A patch of exposed tryptophans surrounded by arginines and lysines poses a mixed chemical problem. Nonpolar surface is favorably hidden from water, but the charged groups beside it are costly to bury without a partner. Such a patch lies on the target considered here, a methyltransferase type 11 domain-containing protein from unclassified Candidatus Omnitrophota. All structures and binding outcomes below are predicted by a computer model, and none is measured.

Target sequence: MTQAQQEAELCGMVPEDHDPIFVAQHLSAYAFTRPQVAGARVMEVGFGAGYGTAYLAEAAASVVGVDVAAGNIPRAQQRYGRPNVVFQYFDGYHLPFPDGAFDAAGSFQVIEHVPEPRLDEWLREIRRVLTPGGRFFVSTLNLAHNRKPGRPYEKLPYHEKEFTAPELGALLRRTFPSVTMHGVHPTWPHRCWRRLKKWGVKADRFYDHATTADFVVTRRNVPGAMDLLAVCGARPGS

Starting minibinder, 82 residues: SKEEFIRFFNFQVILMDTILNSLNISDDNEELDEAVKQFLATGDLSHPLFAKLNEEQLAYIRSLKDMPDEELAEKVEEIFKQ

Co-folded model of the target and the binder:
């Protein structure tokens, strides 16, 4: 049994169990993705607790969630089961679906748990199950954000590899011809009011409201973003 | 005053947006915080972070001090739309 598998299971999003700021940050990737998969057959890799799968299913025609942690299936079915959602096991590398079974795929805060020598295999299987016009939405923490300049940084023990924006982009482009990188950022009002408060300027009313942690997904300053989100396609320009 | 606070806020947004997008760095960054704080207090671009900017970017930052309140506000509105 690996710490990475235990931590992947524990990192599944159950909103009631997590700091609201982390929930909002994590949700921003799903919120970005959901309108883009409206009416689509969707697969989610690493569904965790199942909240994100159900969230996507509010717009998607169907969502199939797969996870290596078999224990997640009964809990996700009990809590987030719905007619257009299926939760099932997979071994982490072989997806038990035919070529082109899905119009879209998502994997959010999972890729950092995939062993580095197996990353290309993992990505090729995801591409295989997508239609030629299908898209893969993938998010992970940004190493450049978490690693503070001038300080030692220790990768969390349950992470296999953490990525900068160029590293993630280069990895994804080995499998997907089209990769569009995005960054998750706090909104400008939140980040500016936080600094005003830090510097002694009275801004408490706005800052207190903004502590509900609004985030935006944008193509600006991707290397400096809090999280990375990529949209990958099998056709150039997708 | 209210006008002075609004100008200070707008100035900070534009300054930070310029630095962040010129250097593609995290906004949770002690070096950034130090550089911005120093410049806001003194007008001094001597902090090492500013040495990473080109002369066009530095000239733009210097021009902010003389920019009318309405122009600063317009630039912030454009930044917020992005």
């Amino acid at each position: 049994m690996t710490q990475a598998q235990q931590e992947a299971e524990l990192c599944g999003m159950v909103p009631e169990d997590h700091d609201p700021i982390f929930v909002a940050q994590h949700l921003s990737a799903y919120a970005f993705t959901r309108p883009q998969v409206a009416g689509a057959r969707v697969m989610e890799v690493g569904f965790g607790a199942g909240y994100g799968t159900a969230y996507l299913a509010e717009a998607a025609a169907s969502v199939v969630g797969v996870d290596v942690a078999a224990g997640n299936i009964p809990r996700a079915q009990q809590r987030y089961g719905r007619p257009n959602v299926v939760f099932q096991y997979f071994d982490g590398y072989h997806l038990p679906f035919p070529d082109g079974a899905f119009d879209a795929a998502g994997s959010f805060q999972v890729i950092e748990h995939v062993p580095e020598p197996r990353l290309d295999e993992w990505l090729r299987e995801i591409r295989r199950v997508l239609t030629p016009g299908g898209r893969f939405f993938v998010s992970t923490l940004n190493l450049a954000h978490n690693r503070k300049p001038g300080r030692p940084y220790e990768k969390l023990p349950y992470h296999e590899k953490e990525f900068t924006a160029p590293e993630l982009g280069a990895l994804l482009r080995r499998t997907f011809p089209s990769v569009t990188m995005h960054g998750v950022h706090p909104t400008w009002p939140h980040r500016c009011w936080r600094r005003l408060k830090k510097w002694g300027v009275k801004a408490d009313r706005f800052y207190d409201h903004a502590t509900t942690a609004d985030f935006v997904v944008t193509r600006r300053n991707v290397p400096g973003a809090m999280d990375l989100l990529a949209v990958c396609g099998a056709r150039p320009g997708s | 005053s209210k006008e002075e606070f609004i100008r200070f806020f707008n100035f900070q947004v534009i300054l930070m947006d310029t630095i962040l997008n010129s250097l593609n760095i995290s906004d949770d960054n002690e070096e950034l915080d130090e550089a911005v704080k120093q410049f806001l207090a003194t007008g001094d671009l001597s902090h090492p972070l500013f040495a990473k900017l080109n002369e066009e970017q530095l000239a733009y930052i210097r021009s902010l001090k003389d920019m009318p309140d309405e122009e600063l506000a317009e630039k912030v509105e454009e930044i917020f739309k992005q």

At the start, the binder's first helix lays Phe9, Gln12, Val13 and Met16 along a target helix bearing Trp188, Cys192, Arg195 and Trp199. Binder Asp17, Asp27 and Asp33 pair with nearby basic side chains, and the fifth helix also reaches target Trp188. Each step mutates the parent sequence, meaning the best binder so far, and is judged against it. Every residue numbered above 82 belongs to the target, and all others named belong to the binder.

Step 1 changes phenylalanine 8 to valine and aspartate 17 to leucine, both in the first helix. Predicted binding is much weaker. In the parent, Phe8 has no steady contact with the target, while Asp17 lies against Trp188 and forms a salt bridge with Arg220. Leucine cannot keep that bridge, and valine may support the helix less well, but the variant has no reliable docked position from which to judge either idea.

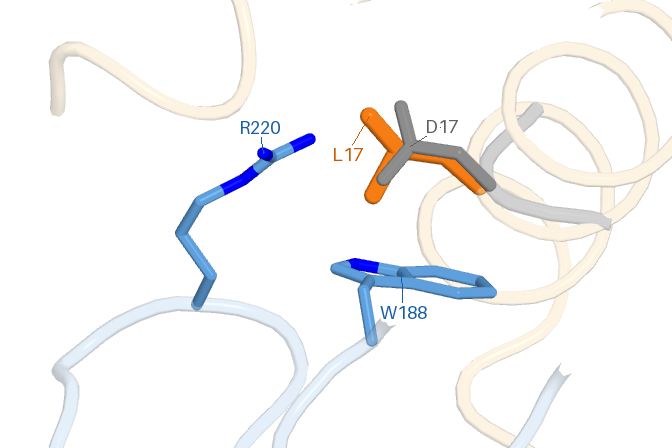
Aspartate 17 to leucine, overlaid on the parent's pose near target Trp188 and Arg220, with the old side chain gray, the new one orange and target residues blue. The close-ups each come from a single predicted structure, whose polar contacts are dashed; the text follows the consensus of the predictions, so the two can differ.

Step 2 combines leucine 20 to serine, aspartate 27 to threonine and lysine 37 to leucine. The result is a poorer predicted binder. The parent touches target Trp188 with Leu20 and Trp199 with Lys37, and its loop residue Asp27 pairs with Arg191. Losing that charge pair is a plausible cost, although the variant's placement is uncertain and the mutations cannot be separated.

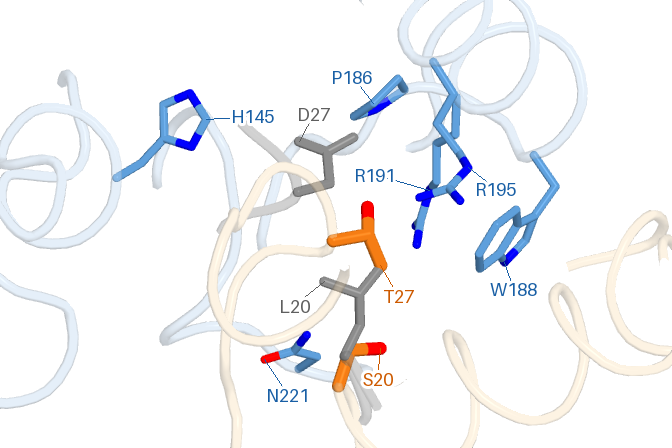
Aspartate 27 to threonine and leucine 20 to serine, with target residues including Trp188, Arg191 and Arg195.

In step 3, isoleucine 25 to asparagine is the only mutation, and its predicted effect is strongly negative. Ile25 sits in the loop after the first helix and makes a backbone hydrogen bond to target Asn221. Asparagine could in principle do the same, so this contact does not explain why no dependable complex emerges. Perhaps the isoleucine side chain helps to shape the loop.

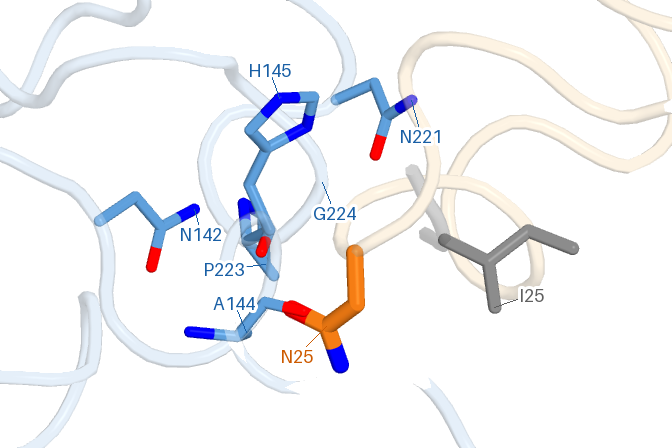
Isoleucine 25 to asparagine, overlaid on the parent's pose near target His145, Asn221 and Pro223.

Step 4 changes aspartate 27 to glutamine and aspartate 33 to tyrosine. This variant underperforms badly in silico. Asp27 pairs with target Arg191, and Asp33, in the second helix, pairs with Arg195 and Lys198. The new contacts cannot be assigned with confidence, but both replacements are neutral, which probably leaves this basic stretch short of partners.

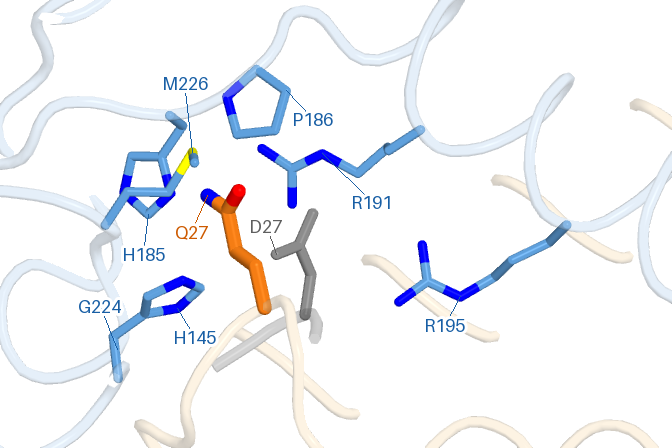
Aspartate 27 to glutamine, overlaid on the parent's pose near target His145, Arg191 and Arg195.

Step 5 brings together phenylalanine 8 to isoleucine, aspartate 27 to asparagine and aspartate 33 to asparagine. Predicted binding is far weaker, and no clear docking results. Asparagine is nearly the size of aspartate and still forms hydrogen bonds, but it cannot make salt bridges to target Arg191, Arg195 or Lys198. This suggests that charge matters here, although the change at position 8, outside the steady contacts, may also contribute.

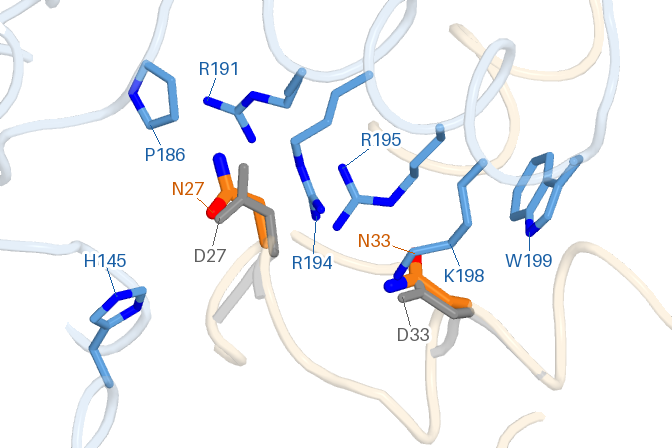
Aspartates 27 and 33 to asparagine, overlaid on the parent's pose near target Arg191, Arg195 and Lys198.

Step 6 changes phenylalanine 9 to tyrosine, aspartate 27 to leucine and glutamine 82 to leucine, giving a much poorer predicted binder. In the parent, Phe9 rests on target Cys192, Asp27 pairs with Arg191, and Gln82 hydrogen bonds to Arg220. The mutations add a hydroxyl at a nonpolar contact and put hydrocarbon beside the arginines. Any of these could be a mismatch, and there is no trustworthy pose to distinguish them.

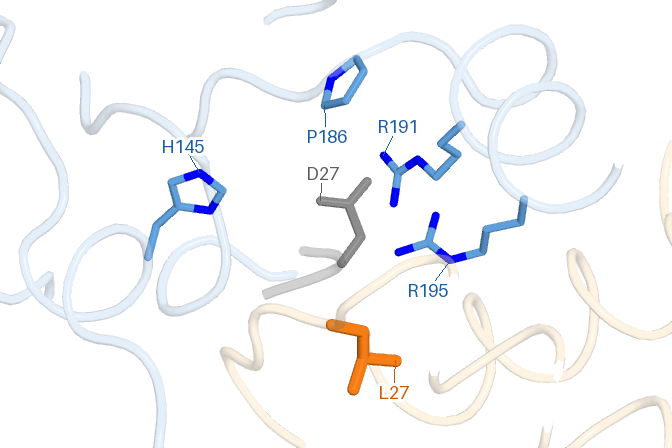
Aspartate 27 to leucine, overlaid on the parent's pose near target Pro186, Arg191 and Arg195.

In step 7, glutamine 12 to leucine is the only mutation, and predicted binding is stronger. Gln12, in the first helix, lies against target Trp199; leucine keeps that contact and adds Cys192. Nearby, binder Phe5 gains contacts with Leu196, Ala203 and Phe206. Leucine probably suits this nonpolar surface because it fills similar space without an amide that must shed water. The variant becomes the parent sequence.

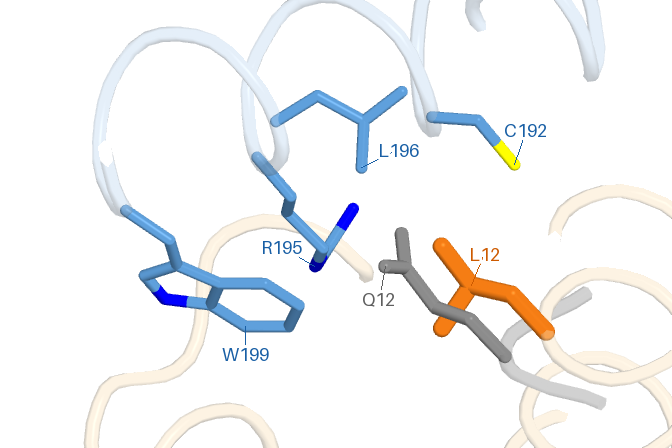
Glutamine 12 to leucine, with target Cys192, Arg195, Leu196 and Trp199.

Step 8 combines aspartate 17 to alanine, leucine 20 to serine and phenylalanine 80 to arginine. The variant outperforms its parent in silico. Ala17 and Ser20 still touch target Trp188, though the bridge to Arg220 is gone, and position 80, in the fifth helix, moves from Trp188 to Thr187 and Pro189. The binder shifts as a whole: loop residues 24 to 26 release Pro223, Asn221 and His145, while Phe9 gains Trp193 and Leu196, and Val13 gains Pro189. Smaller side chains may let the first helix settle more fully, but no single mutation can take the credit. All three are carried forward.

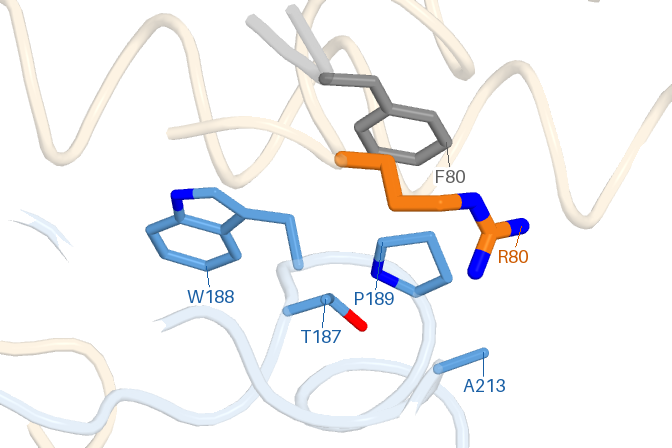
Phenylalanine 80 to arginine, with target Thr187, Trp188, Pro189 and Ala213.

Step 9 changes aspartate 33 to isoleucine. The predicted effect is large and negative. Asp33 lies against target Arg195 and Trp199 and forms salt bridges with Arg195 and Lys198, whereas the isoleucine variant cannot be placed reliably. Because this mutation stands alone, it shows that position 33 matters in the model, most likely because hydrocarbon cannot balance the neighboring positive charges.

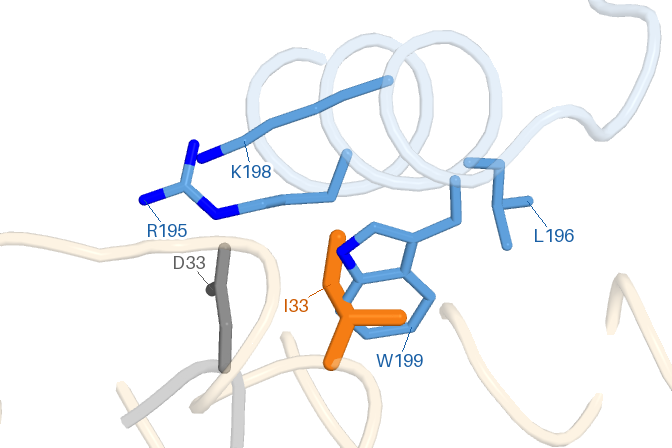
Aspartate 33 to isoleucine, overlaid on the parent's pose near target Arg195, Lys198 and Trp199.

With phenylalanine 9 to methionine, aspartate 27 to asparagine and lysine 37 to glutamate, step 10 gives weaker predicted binding. Met9 keeps target Cys192, Trp193 and Leu196 but misses Pro189. Asn27 stays against Trp188 and Arg191 without the salt bridge or the backbone hydrogen bond to Arg195. Glu37 adds a hydrogen bond to Trp199, while Leu12 loses touch with that ring. The new bond apparently fails to repay the lost packing and charge pairing.

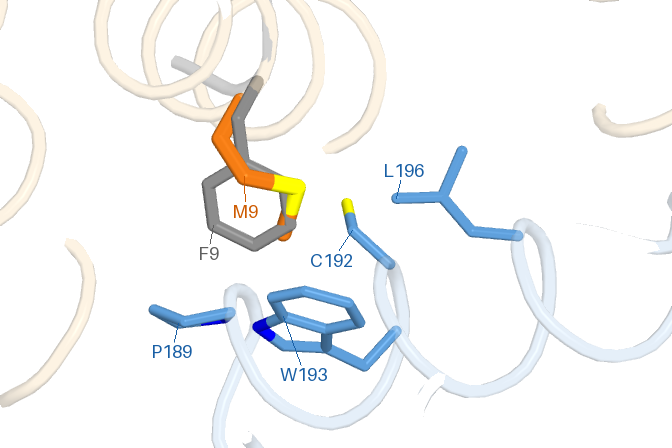
Phenylalanine 9 to methionine, with target Pro189, Cys192, Trp193 and Leu196.

Step 11 changes leucine 12 to methionine, alanine 17 to aspartate and serine 20 to leucine. The variant underperforms in silico. Met12 keeps leucine's contacts and adds target Arg195, Asp17 recovers the bridge to Arg220, and Leu20 remains on Trp188. The loop returns to Asn221 and Pro223, but Val13 loses Pro189, and both Val13 and Met16 leave Cys192. This partial reversal of step 8 suggests that close seating of the helix is worth more than contacts at the rim.

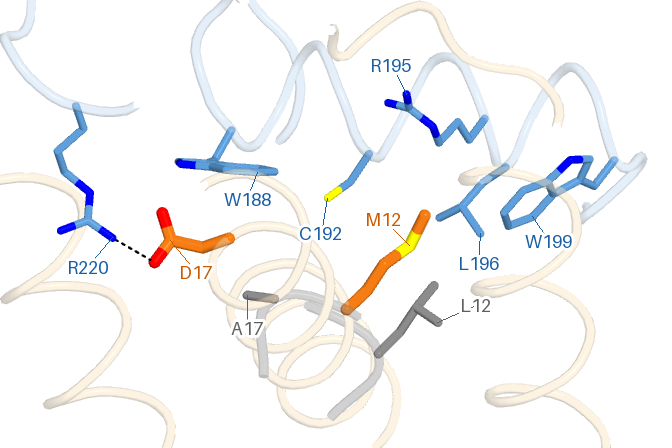
Leucine 12 to methionine and alanine 17 to aspartate, with target residues including Trp188, Cys192, Trp199 and Arg220.

Step 12, leucine 12 to proline, yields a far poorer predicted binder. Leu12 fits against target Cys192, Leu196 and Trp199, and with proline there is no convincing complex. Proline has less reach and lacks the backbone amide hydrogen needed within a helix, so it probably disturbs both the contact and the structure presenting it.

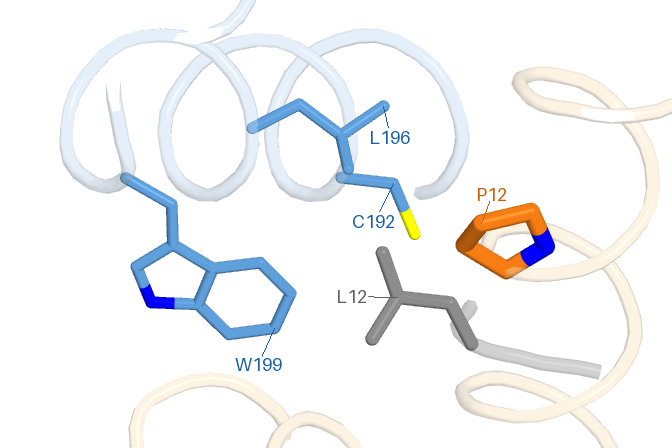
Leucine 12 to proline, with target Cys192, Leu196 and Trp199.

Step 13 pairs leucine 12 to lysine with valine 36 to alanine. Predicted binding is much weaker, and the variant's position is unresolved. Val36, in the second helix, only grazes target Trp199, whereas Leu12 is central to the nonpolar contact. A positive charge there, close to Arg195, is the likelier problem, although alanine might also loosen the binder's own packing.

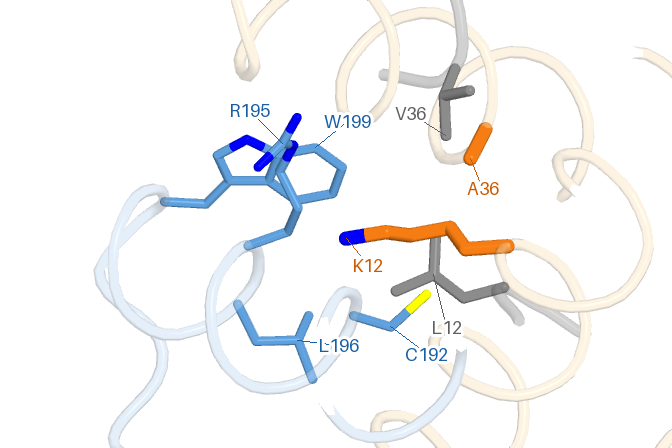
Leucine 12 to lysine and valine 36 to alanine, overlaid on the parent's pose near target Cys192, Arg195, Leu196 and Trp199.

Step 14 pairs isoleucine 6 to aspartate with asparagine 29 to aspartate, and the predicted effect is positive. Position 6, in the first helix, goes from no steady contact to brushing target Arg205, while loop position 29 gives up a faint contact with Arg195. Elsewhere, Leu40 gains Trp199 and Asp27 loses its backbone hydrogen bond to Arg195. These contacts do not clearly explain the gain; added negative charge may simply complement a basic site from a distance. Both mutations enter the parent sequence.

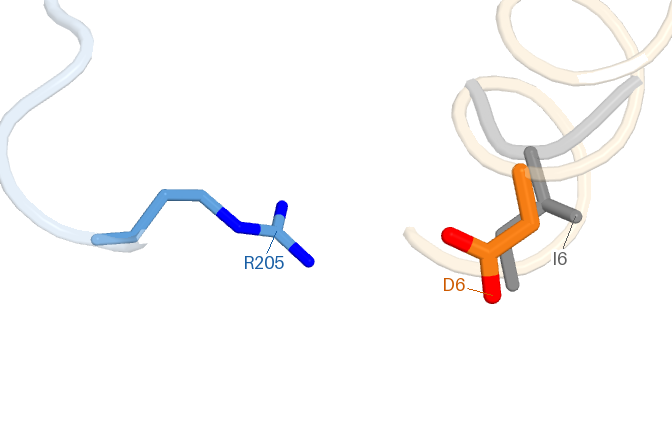
Isoleucine 6 to aspartate, with target Arg205.

Step 15 changes leucine 12 to threonine, aspartate 33 to tryptophan and isoleucine 79 to glutamate. The variant underperforms in silico by a wide margin. Thr12 hardly reaches target Cys192 and loses Leu196 and Trp199. Trp33 lies against Cys192, Arg195 and Trp199 but gives up aspartate's salt bridge to Arg195 and hydrogen bond to Trp199. Glu79 brings a charge to the contact with Trp188. Binder Glu30 now pairs with Arg195, apparently too little compensation for these changes.

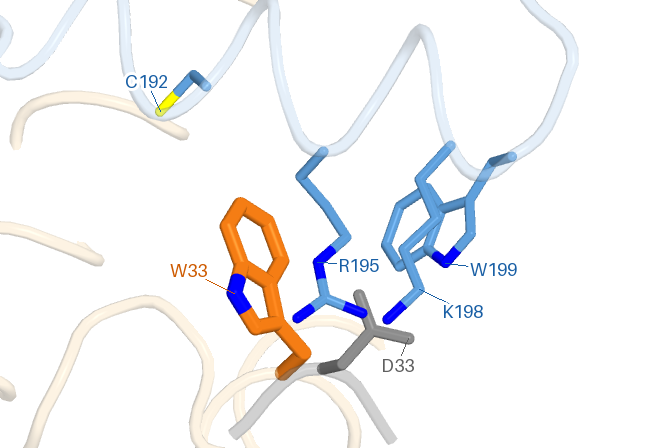
Aspartate 33 to tryptophan, with target Cys192, Arg195, Lys198 and Trp199.

In step 16, phenylalanine 9 to lysine and lysine 81 to proline produce a much poorer predicted binder. Phe9 spans target Pro189, Cys192, Trp193 and Leu196, of which Lys9 retains only Trp193, and neighboring Phe8 also leaves Leu196. Position 81 skims Val216 both before and after. Loss of the aromatic ring is therefore the more plausible cause, though proline could also fray the fifth helix.

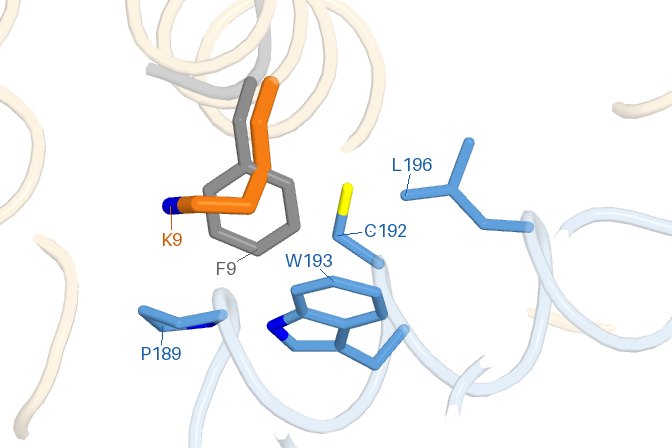
Phenylalanine 9 to lysine, with target Pro189, Cys192, Trp193 and Leu196.

Step 17 changes serine 20 to phenylalanine, and predicted binding is essentially unchanged. Either side chain touches target Trp188. Asp27 and Asp33 engage Arg195 more fully, but Leu12 and Leu40 lose Trp199, and Asp27 leaves Trp188. The gains and losses seem to cancel, and the parent sequence keeps serine.

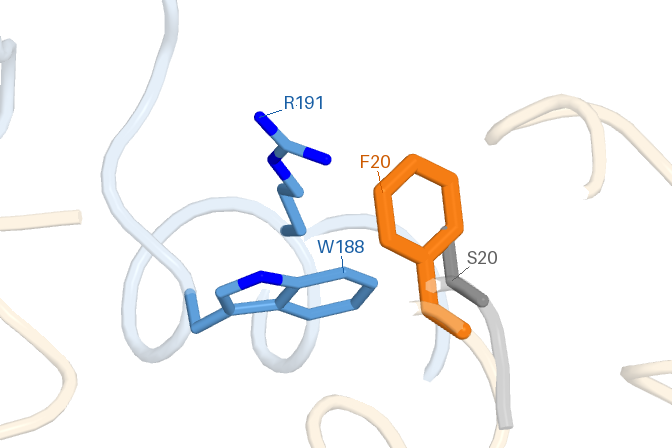
Serine 20 to phenylalanine, with target Trp188 and Arg191.

Step 18 combines alanine 17 to tyrosine, aspartate 27 to glutamate and aspartate 33 to tyrosine. The predicted effect is negative. Tyr17 stays on target Trp188, and the longer Glu27 pairs with Arg194 as well as Arg191. Tyr33, however, merely rests against Arg195 and Trp199, without aspartate's salt bridge or hydrogen bond, and Leu12 loses Trp199. A cost at position 33 would agree with step 9, though it is not isolated here.

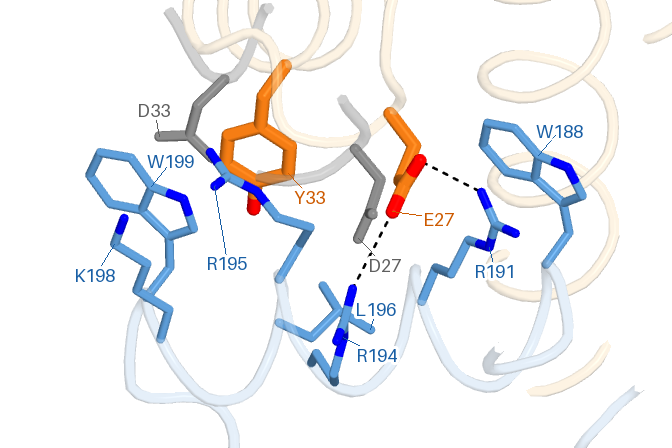
Aspartate 27 to glutamate and aspartate 33 to tyrosine, with target residues including Arg191, Arg194, Arg195 and Trp199.

The best design overall comes from step 14 and is a far better predicted binder than the start, with a confidently modelled interface. It carries Leu12 from step 7, Ala17, Ser20 and Arg80 from step 8, and Asp6 and Asp29 from step 14.

Final sequence: SKEEFDRFFNFLVILMATISNSLNISDDDEELDEAVKQFLATGDLSHPLFAKLNEEQLAYIRSLKDMPDEELAEKVEEIRKQ

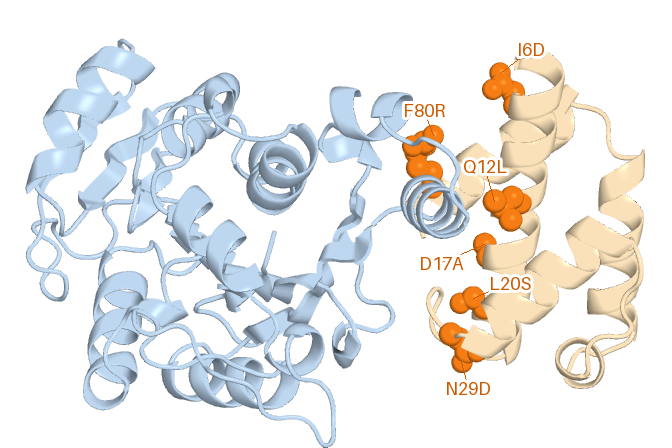
The whole final complex, with the target pale blue, the binder pale orange and side chains that differ from the start shown as orange spheres.

For this target, the predictions favor a nonpolar helical face seated closely along the stretch from Trp188 to Trp199. On the binder, that means an aromatic ring at position 9 over Pro189, Cys192, Trp193 and Leu196, leucine at 12 against Cys192, Leu196 and Trp199, and nonpolar Val13 and Met16 against Trp188 and Cys192. Small residues at 17 and 20 are favored in combination with Arg80, although position 20 also accepts phenylalanine.

Around that face, the predictions favor acidic side chains, most clearly Asp33 beside target Arg195 and Trp199. Asp27 beside Arg191 and the added pair Asp6 and Asp29 are supported only by combined mutations. The changes to avoid are charged or polar residues at 9 and 12, proline within the contact helix, neutral replacements at 27 and 33, and asparagine for loop residue Ile25, as tested in the starting design. Extra contacts at the rim are not expected to help if they draw the helix away from the nonpolar center.